# Mutations in a nanobody modelled against a Vibrio STAS domain

This site on a STAS domain-containing protein from Vibrio posed a mixed chemical problem. A binder had to accommodate the backbone groups of a strand, two adjacent glutamates and a partly hydrophobic helical surface, all close together. The structures and changes in binding described here were predicted by computation, and none was measured.

Target sequence: MNIKIEFAYLVDHVGVEEAETLLTWMESTPGSSVNLKHCKHVHSAVLQALMYEKPRVTVLPNDPELKQWLSAANIIGKGESSHV

Starting nanobody (VHH) sequence: QVQLVESGGGLVQAGGSLRLSCAASGYTSYIYVTGWFRQAPGKEREGVAAMDKNGAIILYADSVKGRFTISRDKGKNTVYLQMDSLKPEDTATYYCAAGDTGWSIHDYTHWGQGTQVTVSS

Here is the predicted structure of the unmutated complex.
Amino acid sequence: MNIKIEFAYLVDHVGVEEAETLLTWMESTPGSSVNLKHCKHVHSAVLQALMYEKPRVTVLPNDPELKQWLSAANIIGKGESSHV
Amino acid sequence: QVQLVESGGGLVQAGGSLRLSCAASGYTSYIYVTGWFRQAPGKEREGVAAMDKNGAIILYADSVKGRFTISRDKGKNTVYLQMDSLKPEDTATYYCAAGDTGWSIHDYTHWGQGTQVTVSS
Repeated sequence: MNIKIEFAYLVDHVGVEEAETLLTWMESTPGSSVNLKHCKHVHSAVLQALMYEKPRVTVLPNDPELKQWLSAANIIGKGESSHV
Repeated sequence: QVQLVESGGGLVQAGGSLRLSCAASGYTSYIYVTGWFRQAPGKEREGVAAMDKNGAIILYADSVKGRFTISRDKGKNTVYLQMDSLKPEDTATYYCAAGDTGWSIHDYTHWGQGTQVTVSS
């Protein structure tokens, strides 16, 4: 019995070196999810991987600029975050 | 050639903690992913936690999320697994594994010999 690793934290700066391995993981892991709480930046290749695979985002990034970019790329929901 | 050596295993009571270490030596420049796997007697080897060499991608099995923490030394080829709130079902041989780009058990090309963790009730 294999327990699948279906959950990842993306931390701080996720660069081009991470793009291939992240994409490979998401492709092999249906239902994969990511926690972006401490993610500050993603390289454009990583952004493209997230746009393609559209993993479930369990926690939105704290960084407001990254949150806006991910919303514009349809990786996270728009206008649903608390404005209060 | 790469060698992986685990240490830090032992016998501990439920609720206790252990910290495992995995030291890599040899031609480590191509190692990108390091992970921890475990195997209980009569069961298949399963993934526990993994991270890339930059610490930017960190993976946990659902069964250990919140209890185990994978980490690494800056600039060193040593990866740790801090195991807190241990349960009897965590009893297994824990293996360190390393590979290039994949995260599945078959993508890890180098394995340690394992360290035993036994959690008594």

Residues are numbered sequentially along each chain, not by an antibody scheme. In the starting model, the nanobody's CDR2 loop formed backbone hydrogen bonds with target Tyr9 and Val11, while CDR1 and CDR3 touched the helical surface running from target Glu17 to Trp25. Each trial mutated the best nanobody so far, called the parent sequence, and was compared with it.

Trial 1. Ile58→Leu, in CDR2, scored below the parent sequence. Ile58 had made a backbone hydrogen bond with target Tyr9 and rested against target Val11. The variant could not be placed reliably on the target, so its contacts were unknown. Isoleucine's β-branch favors extended backbones, which may have mattered in this particular background.

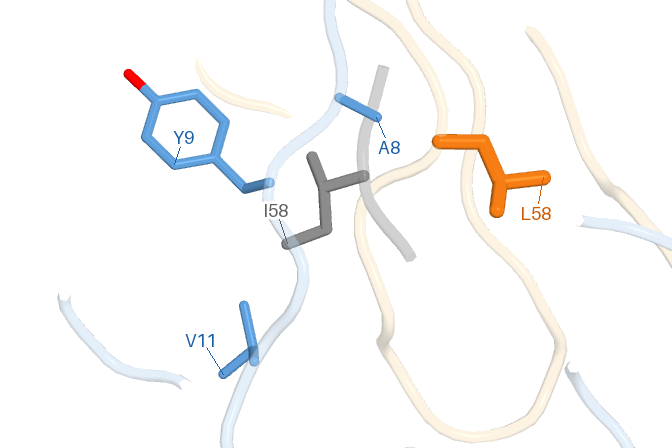
Ile58→Leu, overlaid on the parent's pose near target Ala8, Tyr9 and Val11, with the old side chain gray, the new one orange and target residues blue. Dashes in these pictures mark polar contacts in a single prediction; the discussion ignores those that don't recur across predictions.

Trial 2. With Ile58→Leu/Trp103→Ser, predicted affinity was lower. Trp103, in CDR3, had covered target Thr21 and Trp25 and hydrogen-bonded to the Thr21 backbone, a reach that serine lacks. Again no dependable binding geometry emerged. Because Leu58 alone had already lowered the score, the serine's contribution could not be judged.

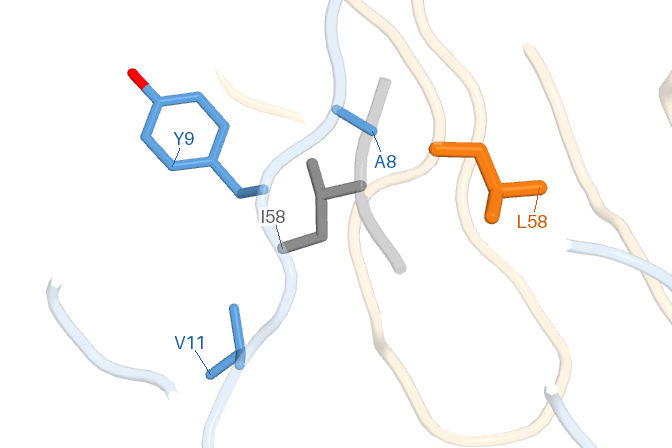
Ile58→Leu in the double mutant, overlaid on the parent's pose beside target Ala8, Tyr9 and Val11.

Trial 3. Asn54→Arg, in CDR2, was predicted to be tolerated, with no clear gain. Asparagine had hydrogen-bonded to target Glu17 and Glu18, and arginine lay against both and formed salt bridges with them. The charges were complementary, but exchanging existing hydrogen bonds for ion pairs may have offered little net benefit. The mutation was not retained.

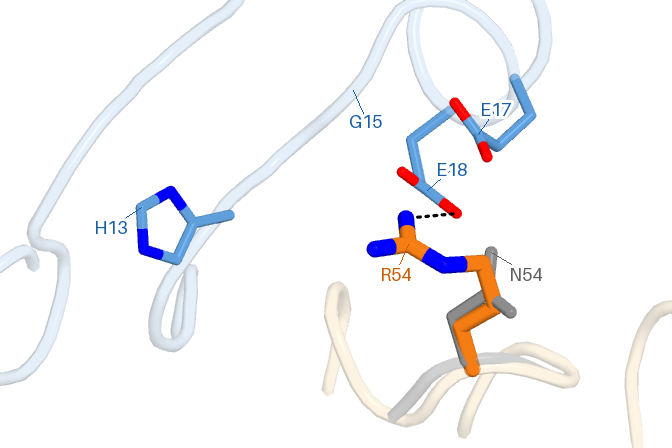
Asn54→Arg with target His13, Gly15, Glu17 and Glu18.

Trial 4. Asp52→Thr, also in CDR2, left predicted affinity about the same. The aspartate had sat close to the like charge of target Glu18, whereas threonine hydrogen-bonded to it. Elsewhere, binder Glu44 lost its bond to the backbone of target Met1, and binder Ile57 lost contact with target Leu10. These losses may have offset the relief of repulsion, and the parent sequence was kept.

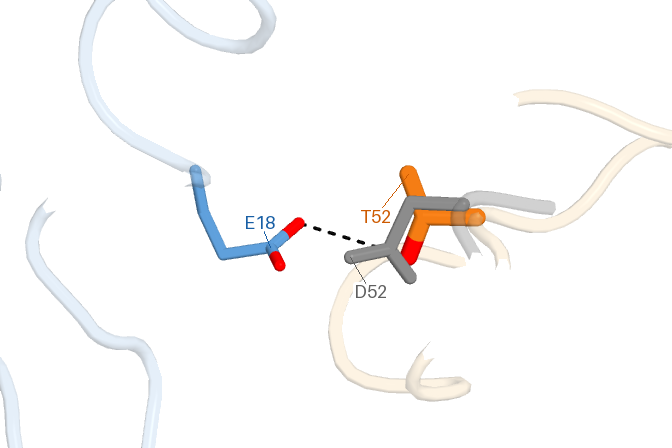
Asp52→Thr beside target Glu18.

Trial 5. The Tyr32→Val/Ala56→Trp variant was expected to be a weaker binder. Tyr32, in CDR1, had touched target Glu17 and Thr21 and hydrogen-bonded to Glu18 and the Glu17 backbone. Ala56, in CDR2, had fitted against target Val14 and Glu18 while bonding to the Val11 backbone. The variant's placement was uncertain, and the missing hydroxyl, the bulky indole or both could have been responsible.

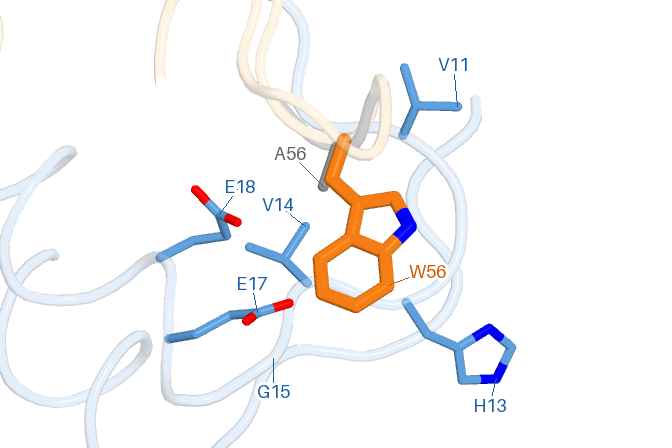
Ala56→Trp among target Val11, His13, Val14, Gly15, Glu17 and Glu18.

Trial 6. Leu59→Ala, in CDR2, scored level with the parent sequence. Leucine had spanned target Ile5, Ala8 and Trp25, while alanine reached only Ala8. The contacts did not explain why shedding this hydrophobic surface cost so little. Leu59 stayed in place.

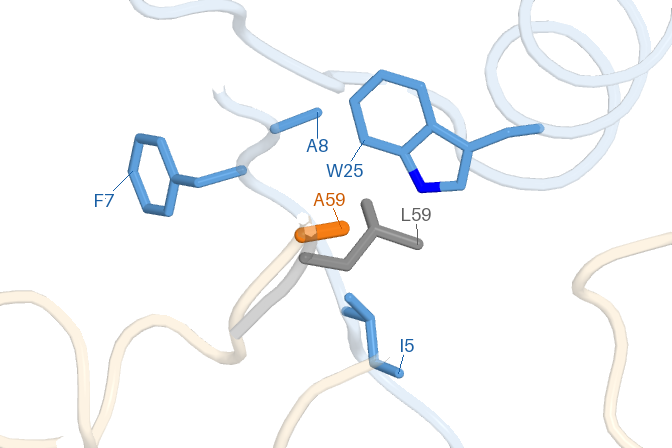
Leu59→Ala near target Ile5, Phe7, Ala8 and Trp25.

Trial 7. Ala56→Met made no appreciable difference to the modelled interaction and was not adopted. The backbone bond to target Val11 and the contact with target Glu18 survived, while the longer side chain traded target Val14 for Asp12. Binder Glu44 again released target Met1. The position could evidently accept a flexible, neutral side chain.

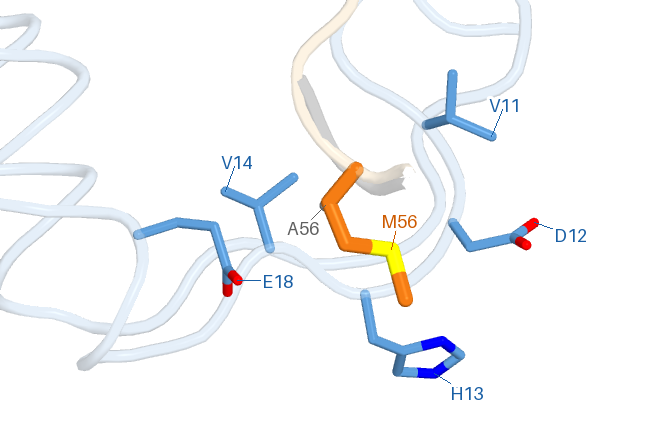
Ala56→Met with target Val11, Asp12, His13, Val14 and Glu18.

Trial 8. Asn54→Arg/Gly102→Pro scored far above the parent sequence and replaced it. Arg54 formed a salt bridge with target Glu18 and a hydrogen bond to the target His13 backbone. In CDR3, where glycine had made no stable contact, Pro102 met target Glu20 and bonded through its backbone to target Thr21. Binder Ile57 and Ile105 also gained contact with Thr21, although binder Tyr32, Glu44 and Trp103 each lost a hydrogen bond. Since arginine alone had been neutral, the gain probably required the proline, which may have stiffened CDR3 in a useful shape. Whether it also required the arginine was not tested.

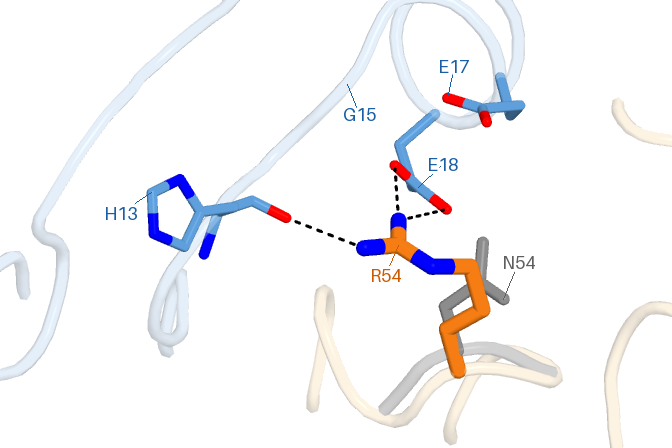
Asn54→Arg in the double mutant, with target His13, Gly15, Glu17 and Glu18.

Trial 9. The modelled interaction got weaker with Tyr32→Phe/Ala56→Tyr. By this stage Tyr32 only grazed target Glu17, and phenylalanine made no lasting contact. Tyr56 kept the contacts of alanine and added target Asp12 and His13. Nearby, binder Arg54 gained a salt bridge to Glu17 but lost its His13 hydrogen bond and its packing on target Glu18. The new ring may have displaced the arginine, though the two mutations were not separated.

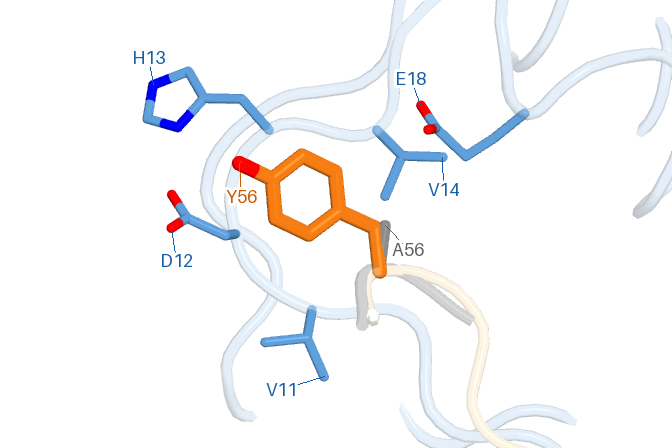
Ala56→Tyr with target Val11, Asp12, His13, Val14 and Glu18.

Trial 10. Asp52→Lys/Arg54→His was predicted to be severely damaging. Lysine removed a negative charge near target Glu18, but the shorter, mostly neutral histidine was a poor substitute for an arginine that had engaged both Glu18 and the target His13 backbone. No trustworthy complex was obtained, so a poor fit of the long lysine could not be distinguished from loss of the arginine.

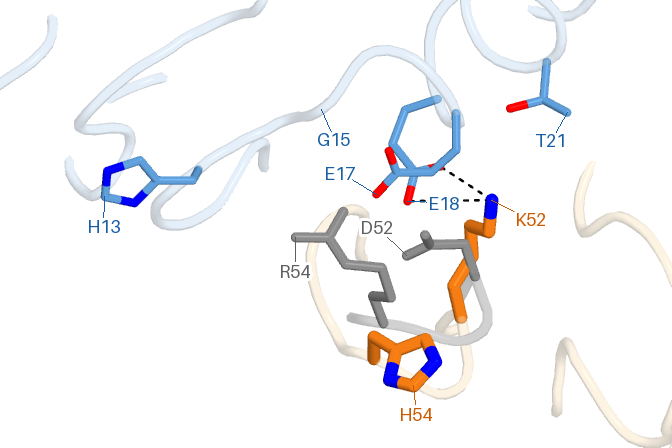
Asp52→Lys/Arg54→His near target His13, Gly15, Glu17, Glu18 and Thr21.

Trial 11. After Ile57→Asn, in CDR2, predicted affinity was much lower. Ile57 had nestled among target Leu10, Glu18, Thr21 and Leu22, linking the strand to the helix. The variant had no well-defined position on the target. An amide of similar size probably could neither replace that nonpolar packing nor recover the cost of shedding its water.

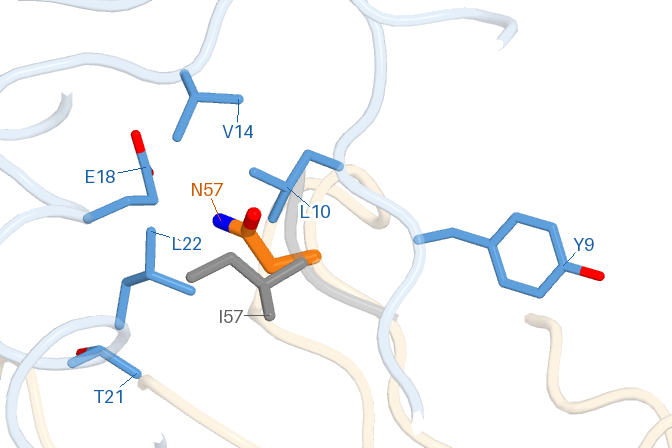
Ile57→Asn, overlaid on the parent's pose among target Tyr9, Leu10, Val14, Glu18, Thr21 and Leu22.

Trial 12. Ile105→Val, in CDR3, scored far below the parent sequence. Isoleucine had lain across target Thr21, Thr24 and Trp25, whereas valine merely brushed target Met1. Binder Ile57 and Pro102 lost their interactions with Thr21, and binder Trp103 moved from target Glu20 to Thr21. Removing one carbon thus appeared to unsettle the loop's whole fit against the helix.

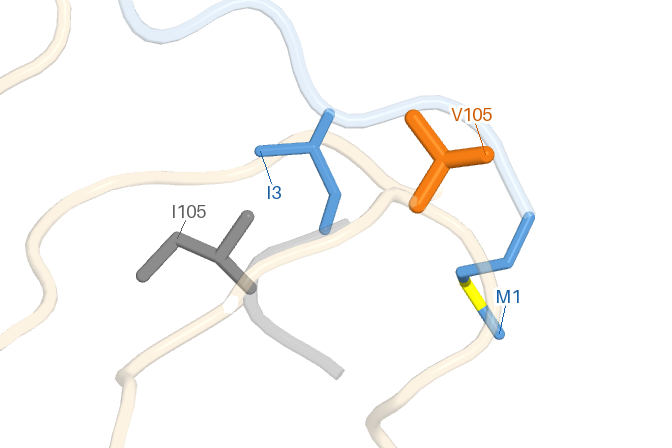
Ile105→Val near target Met1 and Ile3, with the parent overlaid on the variant's pose.

Trial 13. Trp103→Ser/His106→Tyr, both in CDR3, was predicted to be advantageous and became the parent sequence. Trp103 had rested on target Glu20, and serine only skimmed Glu20 and Thr24. Tyr106 kept histidine's contacts with target Thr24 and Ser28, added target Ile3 and Trp25, and hydrogen-bonded to target Thr29. The wider reach of tyrosine offered a plausible explanation, but neither mutation was tested alone.

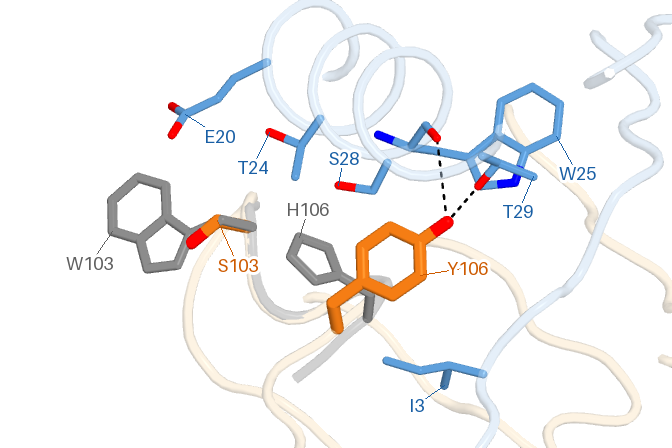
Trp103→Ser/His106→Tyr with target Ile3, Glu20, Thr24, Trp25, Ser28 and Thr29.

Trial 14. Asp52→Thr, made in this newer background, raised predicted affinity and was carried forward. Threonine packed against target Glu18 in place of the repelling carboxylate. Binder Pro102 gained contacts with target Thr21 and Trp25, while binder Ile57 lost target Leu10. In the framework, backbone bonds from Arg45 and Gly47 to target Asn2 gave way to one between Gly47 and target Ile3. Given the neutral result in trial 4, the value of removing this charge seemed to depend on the surrounding residues.

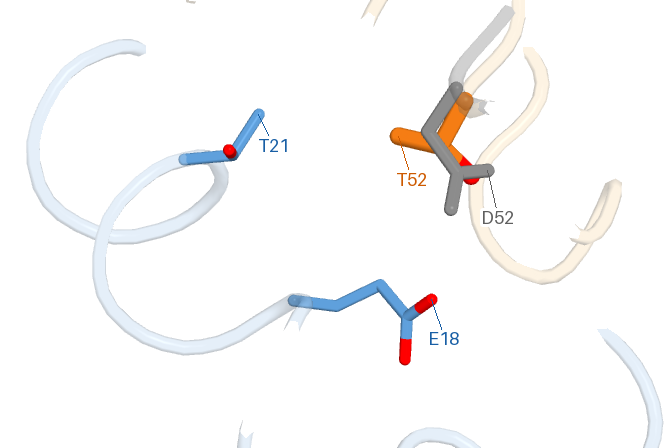
Asp52→Thr beside target Glu18 and Thr21.

Trial 15. Predicted affinity was essentially unchanged by Ile58→Asn, which was not retained. The backbone bond to target Tyr9 persisted, but side-chain contact with target Val11 disappeared. Binder Ile57 regained target Leu10, binder Arg54 stopped packing on target Glu18, and binder Asp62 no longer lay near the like charge of target Glu6. Unlike its neighbor at 57, position 58 accepted an amide, suggesting that much of its contribution here came from the backbone.

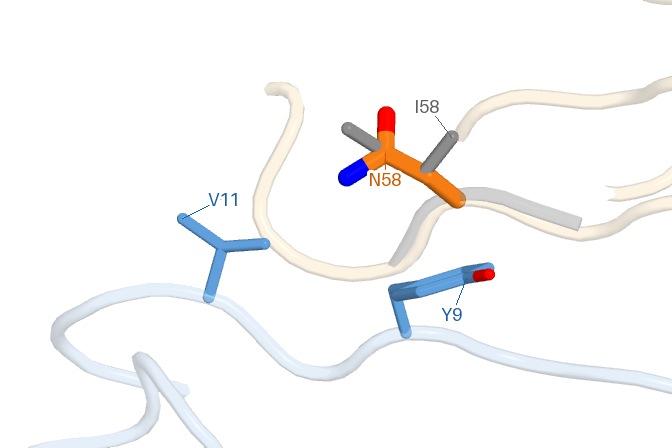
Ile58→Asn with target Tyr9 and Val11.

Trial 16. Gly55→Pro, in CDR2, greatly weakened the modelled interaction. Both residues made only marginal contact with target Val11. The binder lost packing of Arg54 on target Glu18 and of Pro102 on target Thr21, along with the bond from Gly47 to target Ile3, while its Tyr106 gained target Ser28. Proline cannot adopt many backbone angles open to glycine and may have distorted the CDR2 turn.

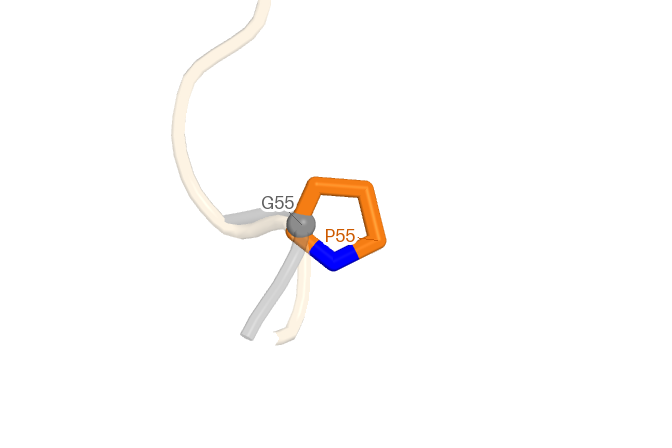
Gly55→Pro, with no target residue near enough to be drawn.

Trial 17. The Arg54→Glu/Ile58→Tyr variant was expected to be a much weaker binder. Glu54 still touched target Glu17 and Glu18, but lost both salt bridges and the bond to target His13, and placed a like charge beside Glu17. Tyr58 preserved the interactions with target Tyr9 and Val11. CDR3 contacts also rearranged, with Pro102 leaving target Thr21 and Trp25. Charge reversal was the likelier cause, although it was not isolated.

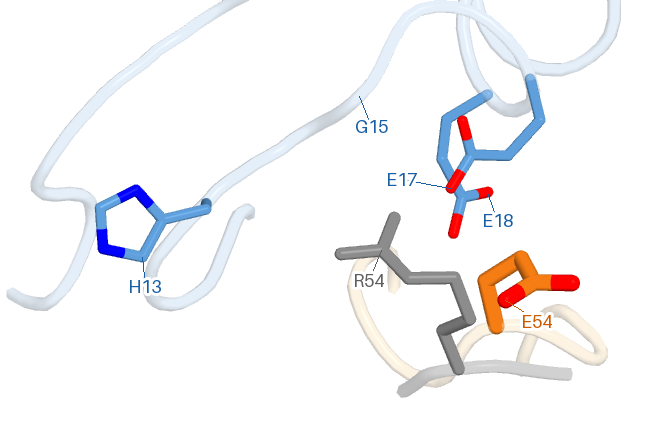
Arg54→Glu with target His13, Gly15, Glu17 and Glu18.

Trial 18. Predicted affinity fell steeply with Ala56→Glu/Ser104→Gly. Glu56 kept the backbone bond to target Val11 and added one to the target Gly15 backbone, but brought negative charge close to target Glu17 and Glu18. In CDR3, glycine gave up serine's faint contacts with target Met1 and Ile3. The nanobody shifted, and its Arg54 lost the bond to target His13. Repulsion, a looser CDR3 or both may have contributed.

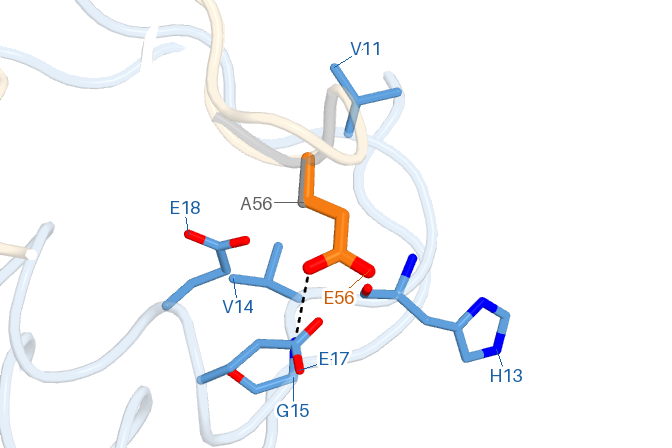
Ala56→Glu among target Val11, His13, Val14, Gly15, Glu17 and Glu18.

Trial 19. Ile58→Leu scored above the parent sequence and was kept. Leucine retained the backbone bond to target Tyr9 and the contact with target Val11, and the only change elsewhere was that binder Arg54 no longer packed on target Glu18. These contacts did not account for the gain. The same mutation had lowered the score in trial 1, so its effect depended on the background.

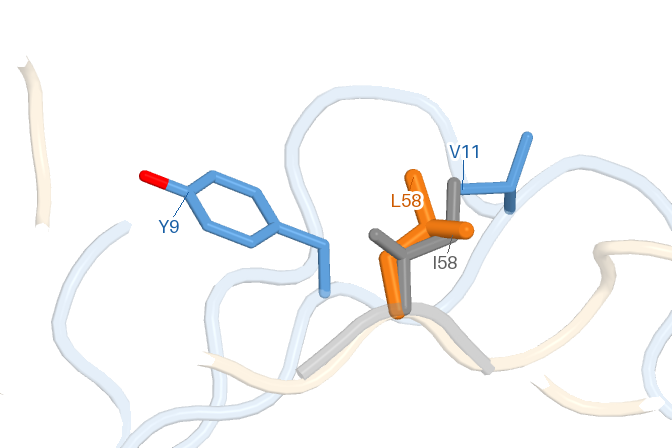
Ile58→Leu with target Tyr9 and Val11.

The best design overall came from trial 19 and carried Asp52→Thr/Asn54→Arg/Ile58→Leu/Gly102→Pro/Trp103→Ser/His106→Tyr. It scored far above the starting nanobody, and its interface was predicted with confidence.

Final sequence: QVQLVESGGGLVQAGGSLRLSCAASGYTSYIYVTGWFRQAPGKEREGVAAMTKRGAILLYADSVKGRFTISRDKGKNTVYLQMDSLKPEDTATYYCAAGDTPSSIYDYTHWGQGTQVTVSS

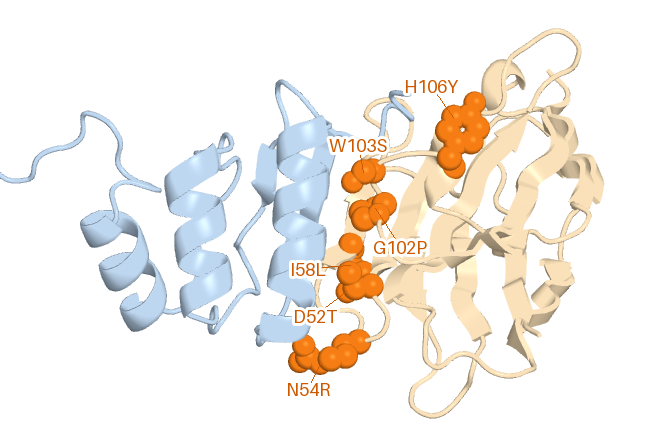
The final complex, with the target pale blue, the nanobody pale orange and side chains that differ from the start shown as orange spheres.

The predictions favored a binder that paired with the target's strand and adjoining loop through its backbone, using Ala56, Leu58 and Tyr60 to reach target Val11, Tyr9 and Glu6–Phe7, with Gly47 bonding to target Ile3. Binder position 57 called for a hydrophobic side chain, which in the final model met target Val14, Glu18 and Leu22. Positions 58 and 59 were more forgiving, with leucine preferred at 58 only in the later background.

Facing target Glu17 and Glu18, the models favored neutral threonine at binder position 52, arginine at 54 and a small or flexible neutral residue at 56. Along the target helix, they favored Pro102 against Thr21 and Trp25, Ile105 retained, and the Ser103/Tyr106 pair. Ser103 finally bonded to the backbone of target Thr24 and Trp25, while Tyr106 touched only target Met1, leaving its exact role uncertain.

The clearest changes to avoid in the binder, each predicted to be severely damaging on its own, were proline at 55, asparagine at 57 and valine at 105. Glutamate at 54 or 56, aromatic rings at 56 and the Lys52/His54 combination were also disfavored, though that evidence came only from double mutants.